Q: The target is a DUF3224 domain-containing protein from Arthrobacter: MSGTGTTTYDGEFEITAWDAEPYSAPGSTGELSRVRAAKVFEGEIRGTSTAELLMAGNDVGAGYVSSEHFVGSVGDRTGSMTVQHWGVAEGADAASSGHIIPGSGTEGLRGISGRAIYSQDPDGQHRLELRVSFPDEIEPLDDGGTAEGPA
The starting minibinder is: RRYSLAAAAAAAALISGVFDPRLVRAAVRLEEEEEGVTIYELYQEFRGERERLPPEDRRRAYRENLVEALVATGYPREEAERIVDEYLERLR

Modelled complex:
Amino acid sequence: MSGTGTTTYDGEFEITAWDAEPYSAPGSTGELSRVRAAKVFEGEIRGTSTAELLMAGNDVGAGYVSSEHFVGSVGDRTGSMTVQHWGVAEGADAASSGHIIPGSGTEGLRGISGRAIYSQDPDGQHRLELRVSFPDEIEPLDDGGTAEGPA
Amino acid sequence: RRYSLAAAAAAAALISGVFDPRLVRAAVRLEEEEEGVTIYELYQEFRGERERLPPEDRRRAYRENLVEALVATGYPREEAERIVDEYLERLR
């Protein structure tokens, strides 16, 4: 519950590739597409990503799911990780969620876990907020301090 | 044809973690109407326009281009403005 060990990082991103392939399914009343996208990130989150998306839309609503692989830095830690996220909207109602896949972090990102929140500013700028934890940042203070010194 | 800024703005909205189905449809439809033009090229035009504008003008320009995207795909302007204003109110 408390934010112990949880750190927030913010980044801006731009799309650098968007390869969409529409498809149809029996009985579909809307548009379906597969998208491969690439992004470049700047700010506290720096690097690149590739994403595989499935999108659906019609006159009532739209949704997407995305599996995205990031390579770069989060704060001062460098490595790679996988983020999966989704969104759905109907009129003014919208919901979305994003999570770092446990165990996906490599190198300096090993052990990263947490939430990923994708958003857009009113001027169209895209942003990513990561709310994350690392095993070394979750100290067992409430366990009586039985930990040995560093490493 | 003026797929340009309207479609570019709709393409930018398409990849938002907070997106609107009517803007998504507009981006797809405008891409289909412009043979040989991709969402990526439209998005690059959006970035170019945004960079050339002073910061204080960017929100208004984005709003207008989104409204034009909906109008271009068949919405009455008054309804397009309401839709876009609701969408932008959800952004931070």
């Amino acid at each position: 519950m408390s934010g112990t060990g949880t750190t927030t990082y913010d980044g801006e991103f731009e799309i650098t590739a968007w390869d969409a392939e529409p498809y149809s399914a029996p009985g579909s009343t809307g548009e379906l597409s597969r998208v491969r996208a690439a992004k470049v990130f700047e700010g506290e989150i720096r690097g690149t990503s590739t994403a595989e998306l499935l999108m659906a839309g019609n006159d009532v609503g739209a949704g997407y799911v995305s599996s995205e692989h990031f390579v770069g830095s989060v704060g001062d830690r460098t490595g790679s990780m996988t983020v999966q996220h989704w969104g759905v909207a109907e009129g003014a109602d919208a919901a979305s969620s994003g999570h770092i896949i446990p165990g996906s972090g490599t190198e300096g990102l090993r052990g990263i876990s947490g939430r990923a929140i994708y958003s857009q500013d009113p001027d169209g700028q895209h942003r990513l907020e990561l709310r994350v934890s690392f095993p070394d940042e979750i100290e067992p203070l409430d366990d009586g301090g039985t930990a040995e010194g560093p490493a | 044809r003026r797929y340009s800024l309207a479609a570019a703005a709709a393409a930018a909205a398409l990849i938002s973690g907070v997106f609107d189905p009517r803007l998504v449809r507009a981006a797809v439809r405008l891409e289909e109407e412009e043979e040989g033009v991709t969402i990526y090229e439209l998005y690059q035009e959006f970035r170019g326009e945004r960079e050339r504008l002073p910061p204080e003008d960017r929100r208004r320009a984005y709003r207008e281009n989104l409204v034009e995207a909906l109008v271009a795909t068949g919405y009455p302007r008054e309804e397009a403005e309401r839709i876009v204003d609701e969408y932008l109110e959800r952004l931070r």
Where do they meet?

A: The helical binder lies across target strands bearing Ile15, Trp18, Tyr64 and His126, and loops around Ala62 and Pro122. All structures and outcomes here are computed, not measured. Each mutant is compared with the parent, the best design so far.

Q: Would a binder with lysine in place of Ser16, glutamate in place of Arg58 and arginine in place of Leu91 outcompete the parent?

A: No, it is predicted to lose, with no reliable pose. The original residues pack along the target's Gln120 to Asp123. Glu58 may repel that aspartate, but no substitution is isolated.

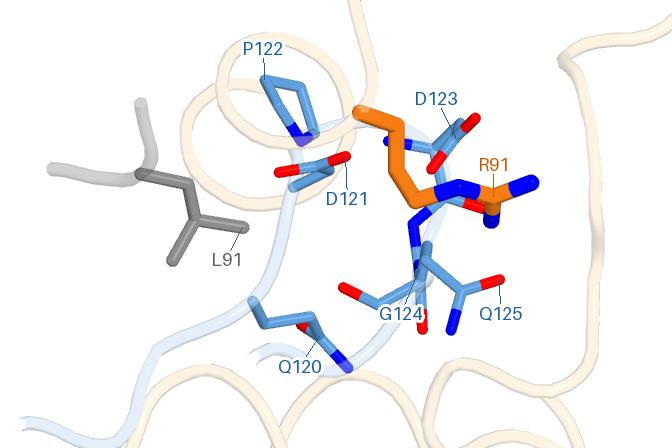
Arginine in place of Leu91, overlaid on the parent's pose near target Gln120 to Gln125, with the old side chain gray, the new orange and the target blue. Throughout, dashed lines are the polar contacts of just the one model drawn; some don't hold up in repeat predictions, and the text doesn't count them.

Q: With leucine in place of the binder's Ile15, is the complex more or less stable?

A: About equally stable, as modelled. Both greasy isomers pack from the first helix onto the target's Ile15 and Trp18. The parent stays.

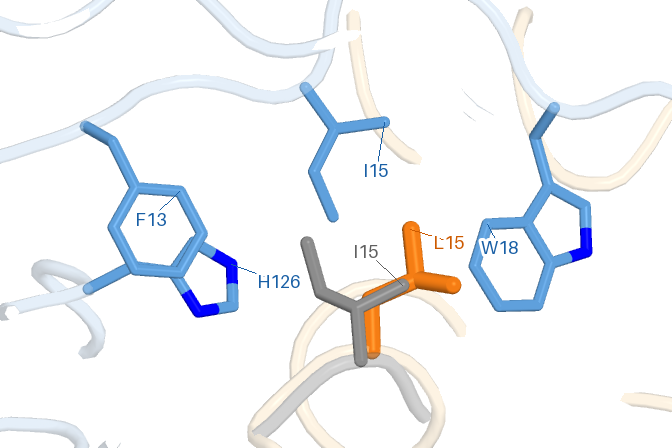
Leucine in place of binder Ile15, beside target Ile15 and Trp18.

Q: Does the binder hold on as well with methionine in place of Ile39, histidine in place of Arg50, threonine in place of Tyr62 and serine in place of Tyr87?

A: No, its predicted hold is far weaker, and its placement uncertain. Ile39 packs on target Trp18, while Arg50 hydrogen-bonds to target Gln125 and both tyrosines to target Gln120. Shorter side chains may not reach those glutamines.

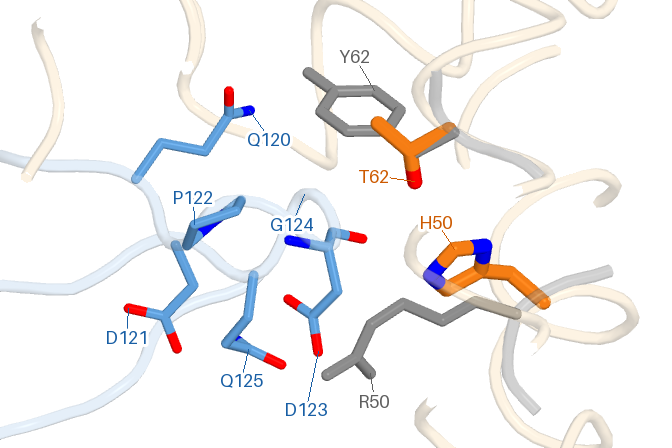
Threonine in place of Tyr62 and histidine in place of Arg50, overlaid on the parent's pose near target Gln120 to Gln125.

Q: Is binding worse with glutamine in place of Arg25, leucine in place of Tyr40, glutamate in place of Arg50 and alanine in place of Tyr62?

A: Yes, it is predicted to be worse, without a dependable pose. The mutant gives up the charge pairing with target Glu31 and Asp59, a hydroxyl bonding to target Thr16's backbone, and a ring against the Pro122 loop. Glu50 may also repel target Asp123.

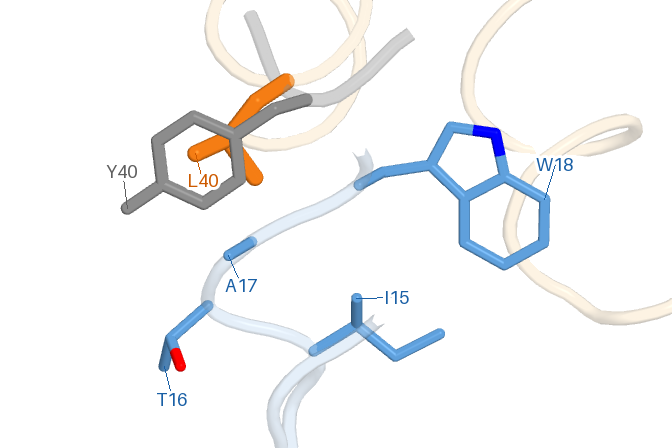
Leucine in place of Tyr40, near target Thr16 and Ala17.

Q: Does tyrosine in place of the binder's Ile15 raise, lower or preserve binding?

A: It preserves predicted binding. Tyrosine still packs on target Ile15 and Trp18, adding packing and a backbone hydrogen bond with His126. Binder Gln44 loses a hydrogen bond, perhaps offsetting that. The parent stays.

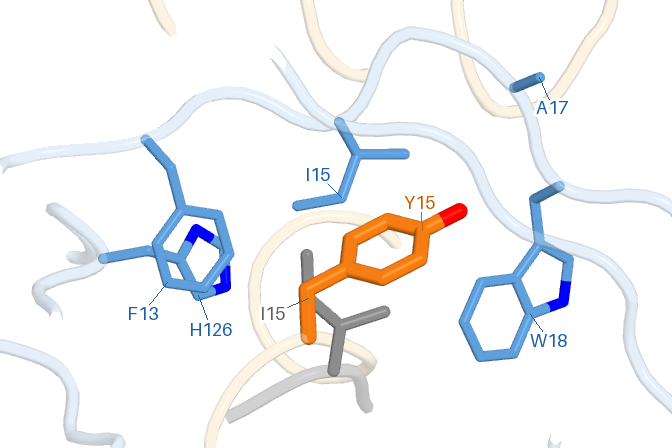
Tyrosine in place of binder Ile15, beside target Ile15, Trp18 and His126.

Q: Would a mutant with glutamate in place of Gly17 outcompete the parent?

A: Yes, by a large predicted margin, and it becomes the parent. The loop glycine only grazes the target. Glutamate packs on target Tyr64 and forms a salt bridge with Lys39, which apparently outweighs the like charge of nearby Glu68.

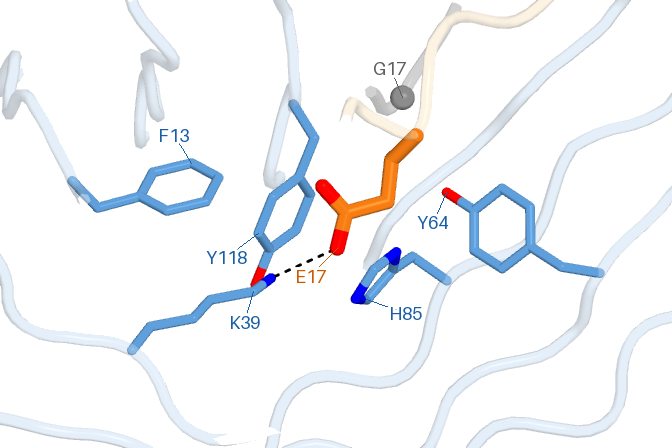
Glutamate in place of Gly17, near target Lys39 and Tyr64.

Q: How stable is the complex with aspartate in place of Ala12?

A: Far less stable, by prediction. This first-helix position trades a backbone hydrogen bond to target Gln120 for bonds to Gln120 and His126, while binder Tyr43 loses contact with target Glu14 and His126. These changes don't clearly explain so large a drop.

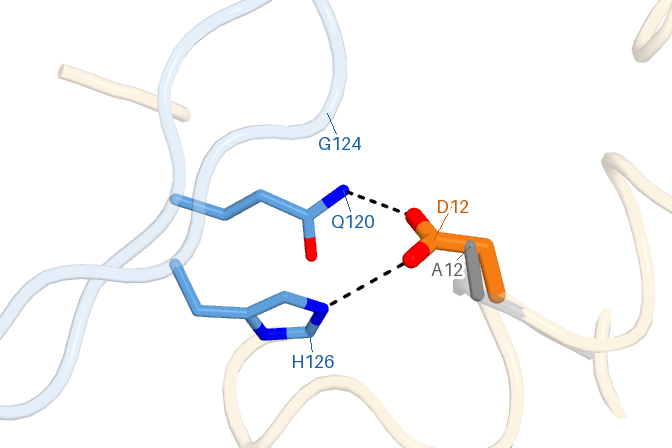
Aspartate in place of Ala12, near target Gln120 and His126.

Q: Does the binder keep its grip with threonine in place of Ile39, isoleucine in place of Phe46 and lysine in place of Arg59?

A: No, the computed grip is much weaker. Thr39 still touches target Trp18 and Lys59 target Pro122, but Ile46, in the third helix, loses the ring's contact with target Gly124. Poorer coverage by the two smaller residues may contribute.

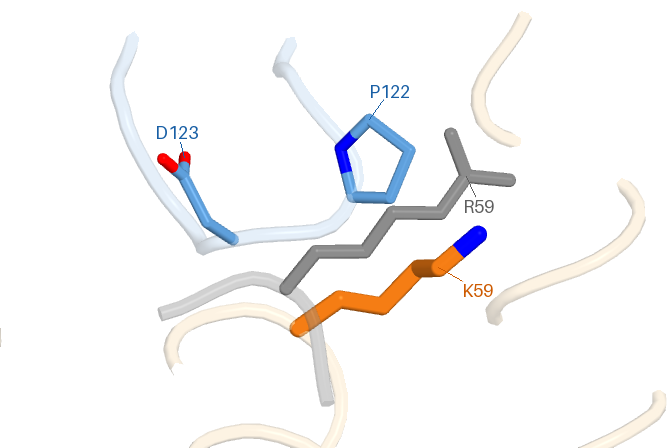
Lysine in place of Arg59, beside target Pro122 and Asp123.

Q: Is binding worse with methionine in place of the binder's Ile15, leucine in place of Tyr40, valine in place of Arg47 and phenylalanine in place of Tyr62?

A: No, it is predicted to be better, and all four carry forward. Met15 keeps its packing and adds a backbone hydrogen bond to target His126. Leu40 still covers target Thr16 and Ala17, and Phe62 lies along the Pro122 loop. Two hydroxyl bonds and Arg47's salt bridge to target Glu14 disappear, so those seem dispensable here.

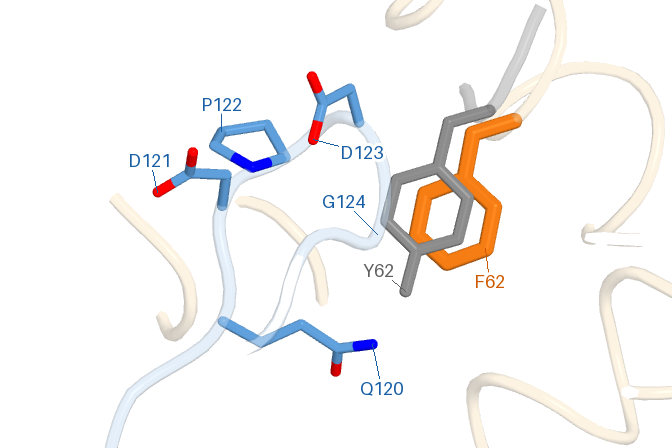
Phenylalanine in place of Tyr62, near target Gln120 to Gly124.

Q: What does leucine in place of Met15 do to binding?

A: It lowers predicted binding sharply. Packing on target Ile15 and Trp18 persists, but the His126 bond goes, as do contacts made by binder Leu14, Pro21 and Phe46. Leucine matched isoleucine earlier, so flexible methionine may simply fit this parent better.

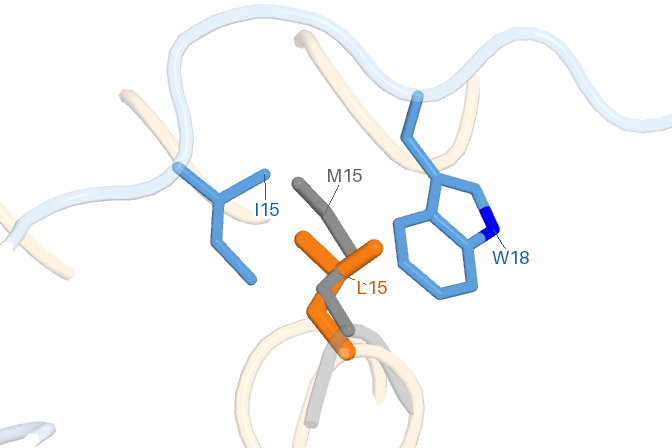
Leucine in place of Met15, beside target Ile15 and Trp18.

Q: Would leucine in place of Phe62, phenylalanine in place of Tyr87 and phenylalanine in place of Leu91 beat the parent?

A: No, the mutant is predicted to lose heavily, with no trustworthy pose. These residues of the last two helices meet the target's Gln120 to Gly124. Losing one ring, losing Tyr87's bond to Gln120 or crowding at position 91 could each matter.

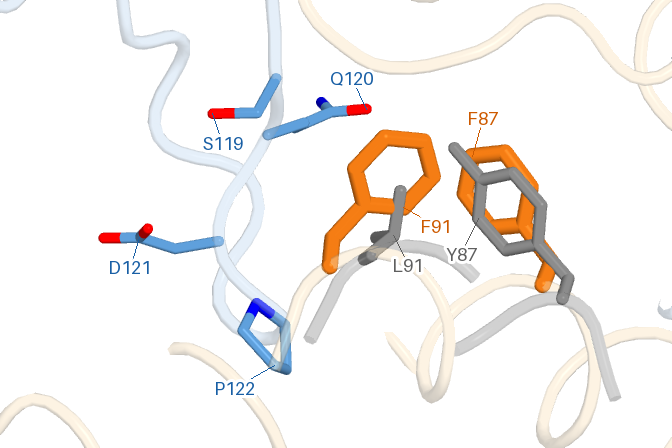
Phenylalanine in place of both Leu91 and Tyr87, overlaid on the parent's pose near target Gln120 and Pro122.

Q: Is the complex more or less stable with serine in place of Pro21, valine in place of Arg59, methionine in place of Phe62 and methionine in place of Glu86?

A: Much less stable in the prediction, and its arrangement is unclear. In the parent, Pro21 rests against the target's Gly57 to Ala62, Arg59 and Phe62 against Pro122, and Glu86 against Ala92. Three patches change together, so the cause is unresolved.

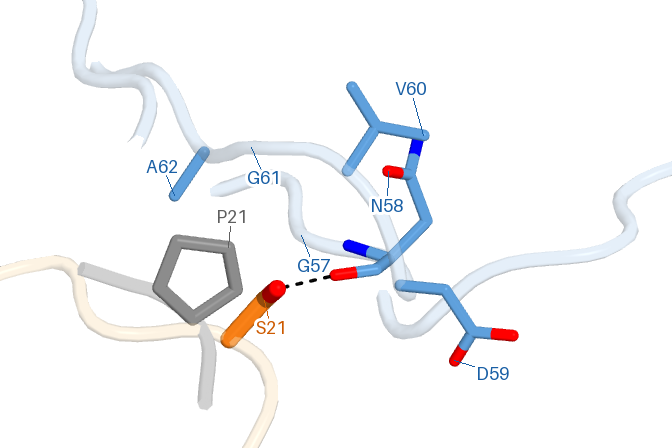
Serine in place of Pro21, near target Gly57 to Ala62.

Q: Does the binder hold on as well with valine in place of Leu14, isoleucine in place of Pro21, glutamine in place of Arg50 and serine in place of Phe62?

A: No, far less well as modelled, with no convincing pose. Valine may fall short of target Trp18, and isoleucine lacks proline's rigidity at the second helix's start. Gln50 and Ser62 offer the target's Asp123 loop neither charge nor ring.

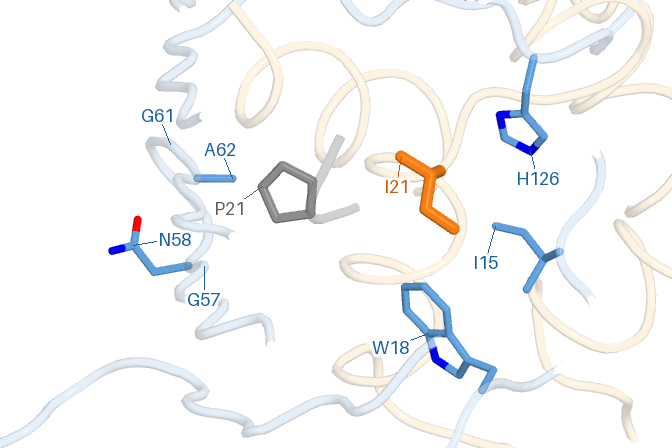
Isoleucine in place of Pro21, overlaid on the parent's pose near target Gly61 and Ala62.

Q: Is binding worse with phenylalanine in place of Met15, glutamine in place of Arg25 and lysine in place of Arg50?

A: Yes, predicted binding is far worse. Phe15 keeps its packing but loses the bond to target His126, and neutral Gln25 loses the salt bridge to target Asp59. Lys50 still bonds to target Gln125 but not Gly124's backbone, perhaps because it has fewer donors than arginine.

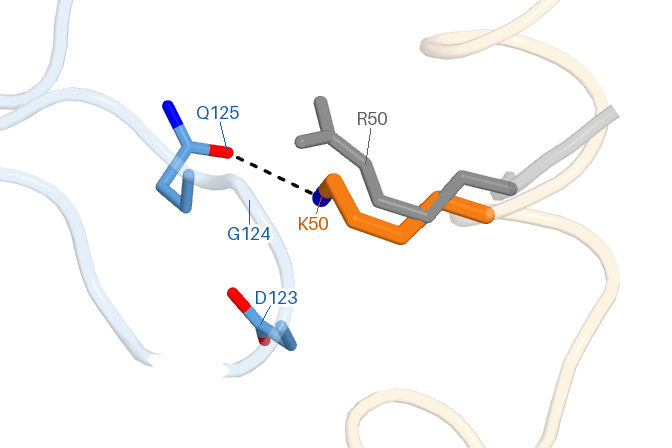
Lysine in place of Arg50, beside target Asp123 to Gln125.

Q: Do leucine in place of Phe19, lysine in place of Glu51 and leucine in place of Arg90 raise or lower binding?

A: They raise predicted binding, giving a new parent. In the third helix, Lys51 turns repulsion from target Glu14 into a salt bridge, and Arg50 gains one with target Asp123. Leu19 loses target Tyr64, and Leu90 keeps only target Ala92. Better charge matching is plausible, though not isolated.

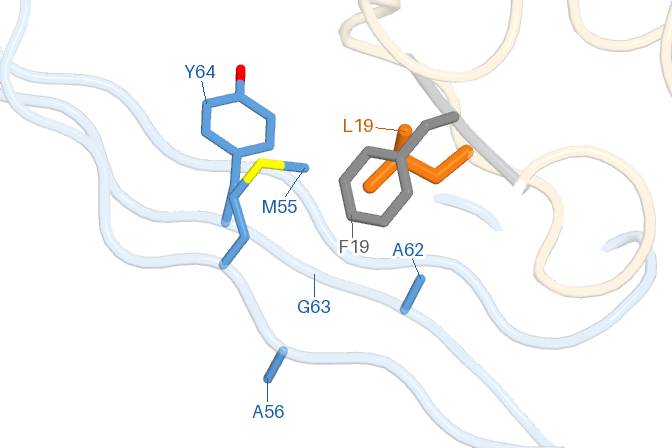
Leucine in place of Phe19, near target Met55, Ala62 and Tyr64.

Q: Would aspartate in place of Ala12, methionine in place of Val24 and arginine in place of Leu90 outcompete this parent?

A: Yes, the prediction favors them, and all are kept. Asp12 bonds to target Gln120 and His126, Met24 reaches target Ala62 where valine had no lasting contact, and Arg90 regains its bond to target Gly91's backbone. Asp12 alone hurt an earlier parent, so its effect seems to depend on its surroundings.

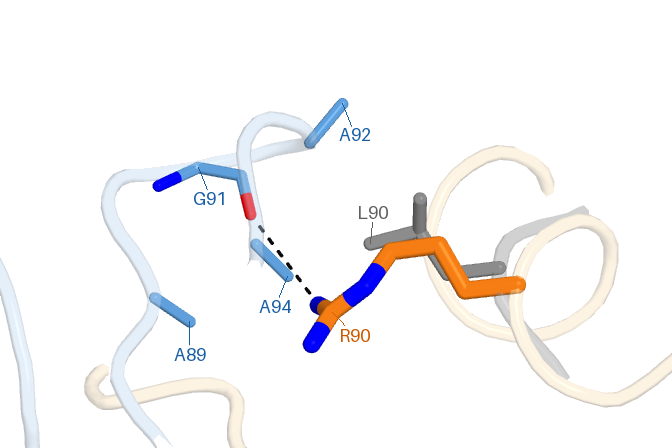
Arginine in place of Leu90, near target Gly91 and Ala92.

Q: How does phenylalanine in place of Met15, by itself, affect the complex's stability?

A: It is predicted to be less stable. Both pack on target Ile15 and Trp18, but binder Phe46 leaves target Gly124 and Arg50 loses its salt bridge to Asp123, despite a new bond to Gly124's backbone. The stiff ring may shift the binder.

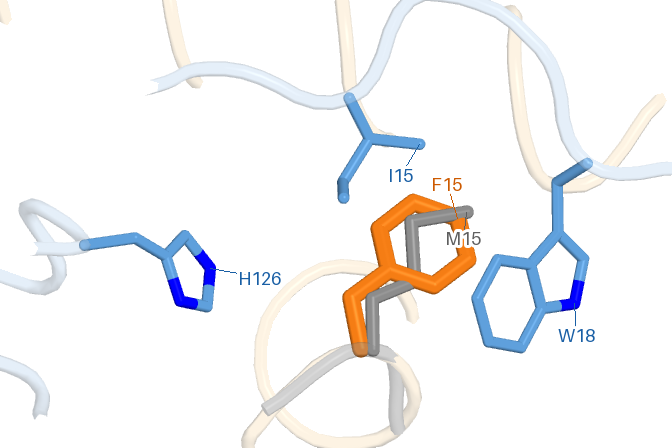
Phenylalanine in place of Met15, beside target Ile15, Trp18 and His126.

Q: Which design is best overall?

A: The parent that gained Asp12, Met24 and Arg90, predicted to bind far better than the start through a confidently modelled interface: RRYSLAAAAAADALMSEVLDPRLMRAAVRLEEEEEGVTILELYQEFVGERKRLPPEDRRRAFRENLVEALVATGYPREEAERIVDEYLERLR

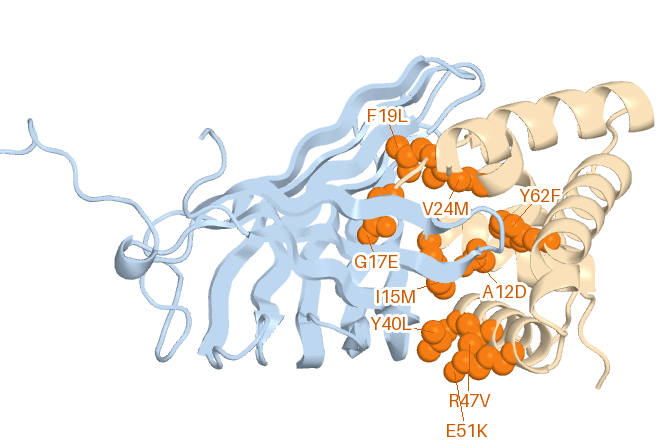
The final complex, with the target pale blue, the binder pale orange and side chains that differ from the start as orange spheres.

Q: What does this target want from a binder?

A: The predictions favor nonpolar side chains at binder positions 15, 39 and 40 over target Ile15 to Trp18, especially methionine at 15, and at 19, 21 and 24 around target Ala62. They favor complementary charges: above all binder Glu17 against target Lys39, with Arg25, Arg50 and Lys51 facing target Asp59, Asp123 and Glu14. The target's Gln120 to Gly124 appears to suit rings at binder positions 46 and 62, leucine at 91 and hydrogen bonds from Ser16 and Tyr87.

The predictions disfavor replacing Met15 with leucine or phenylalanine, and caution against assuming Asp12 helps alone. Mutants that replace Pro21, Arg25, Arg50 or Tyr87, or remove the ring at 62, all fare worse, though always alongside other substitutions.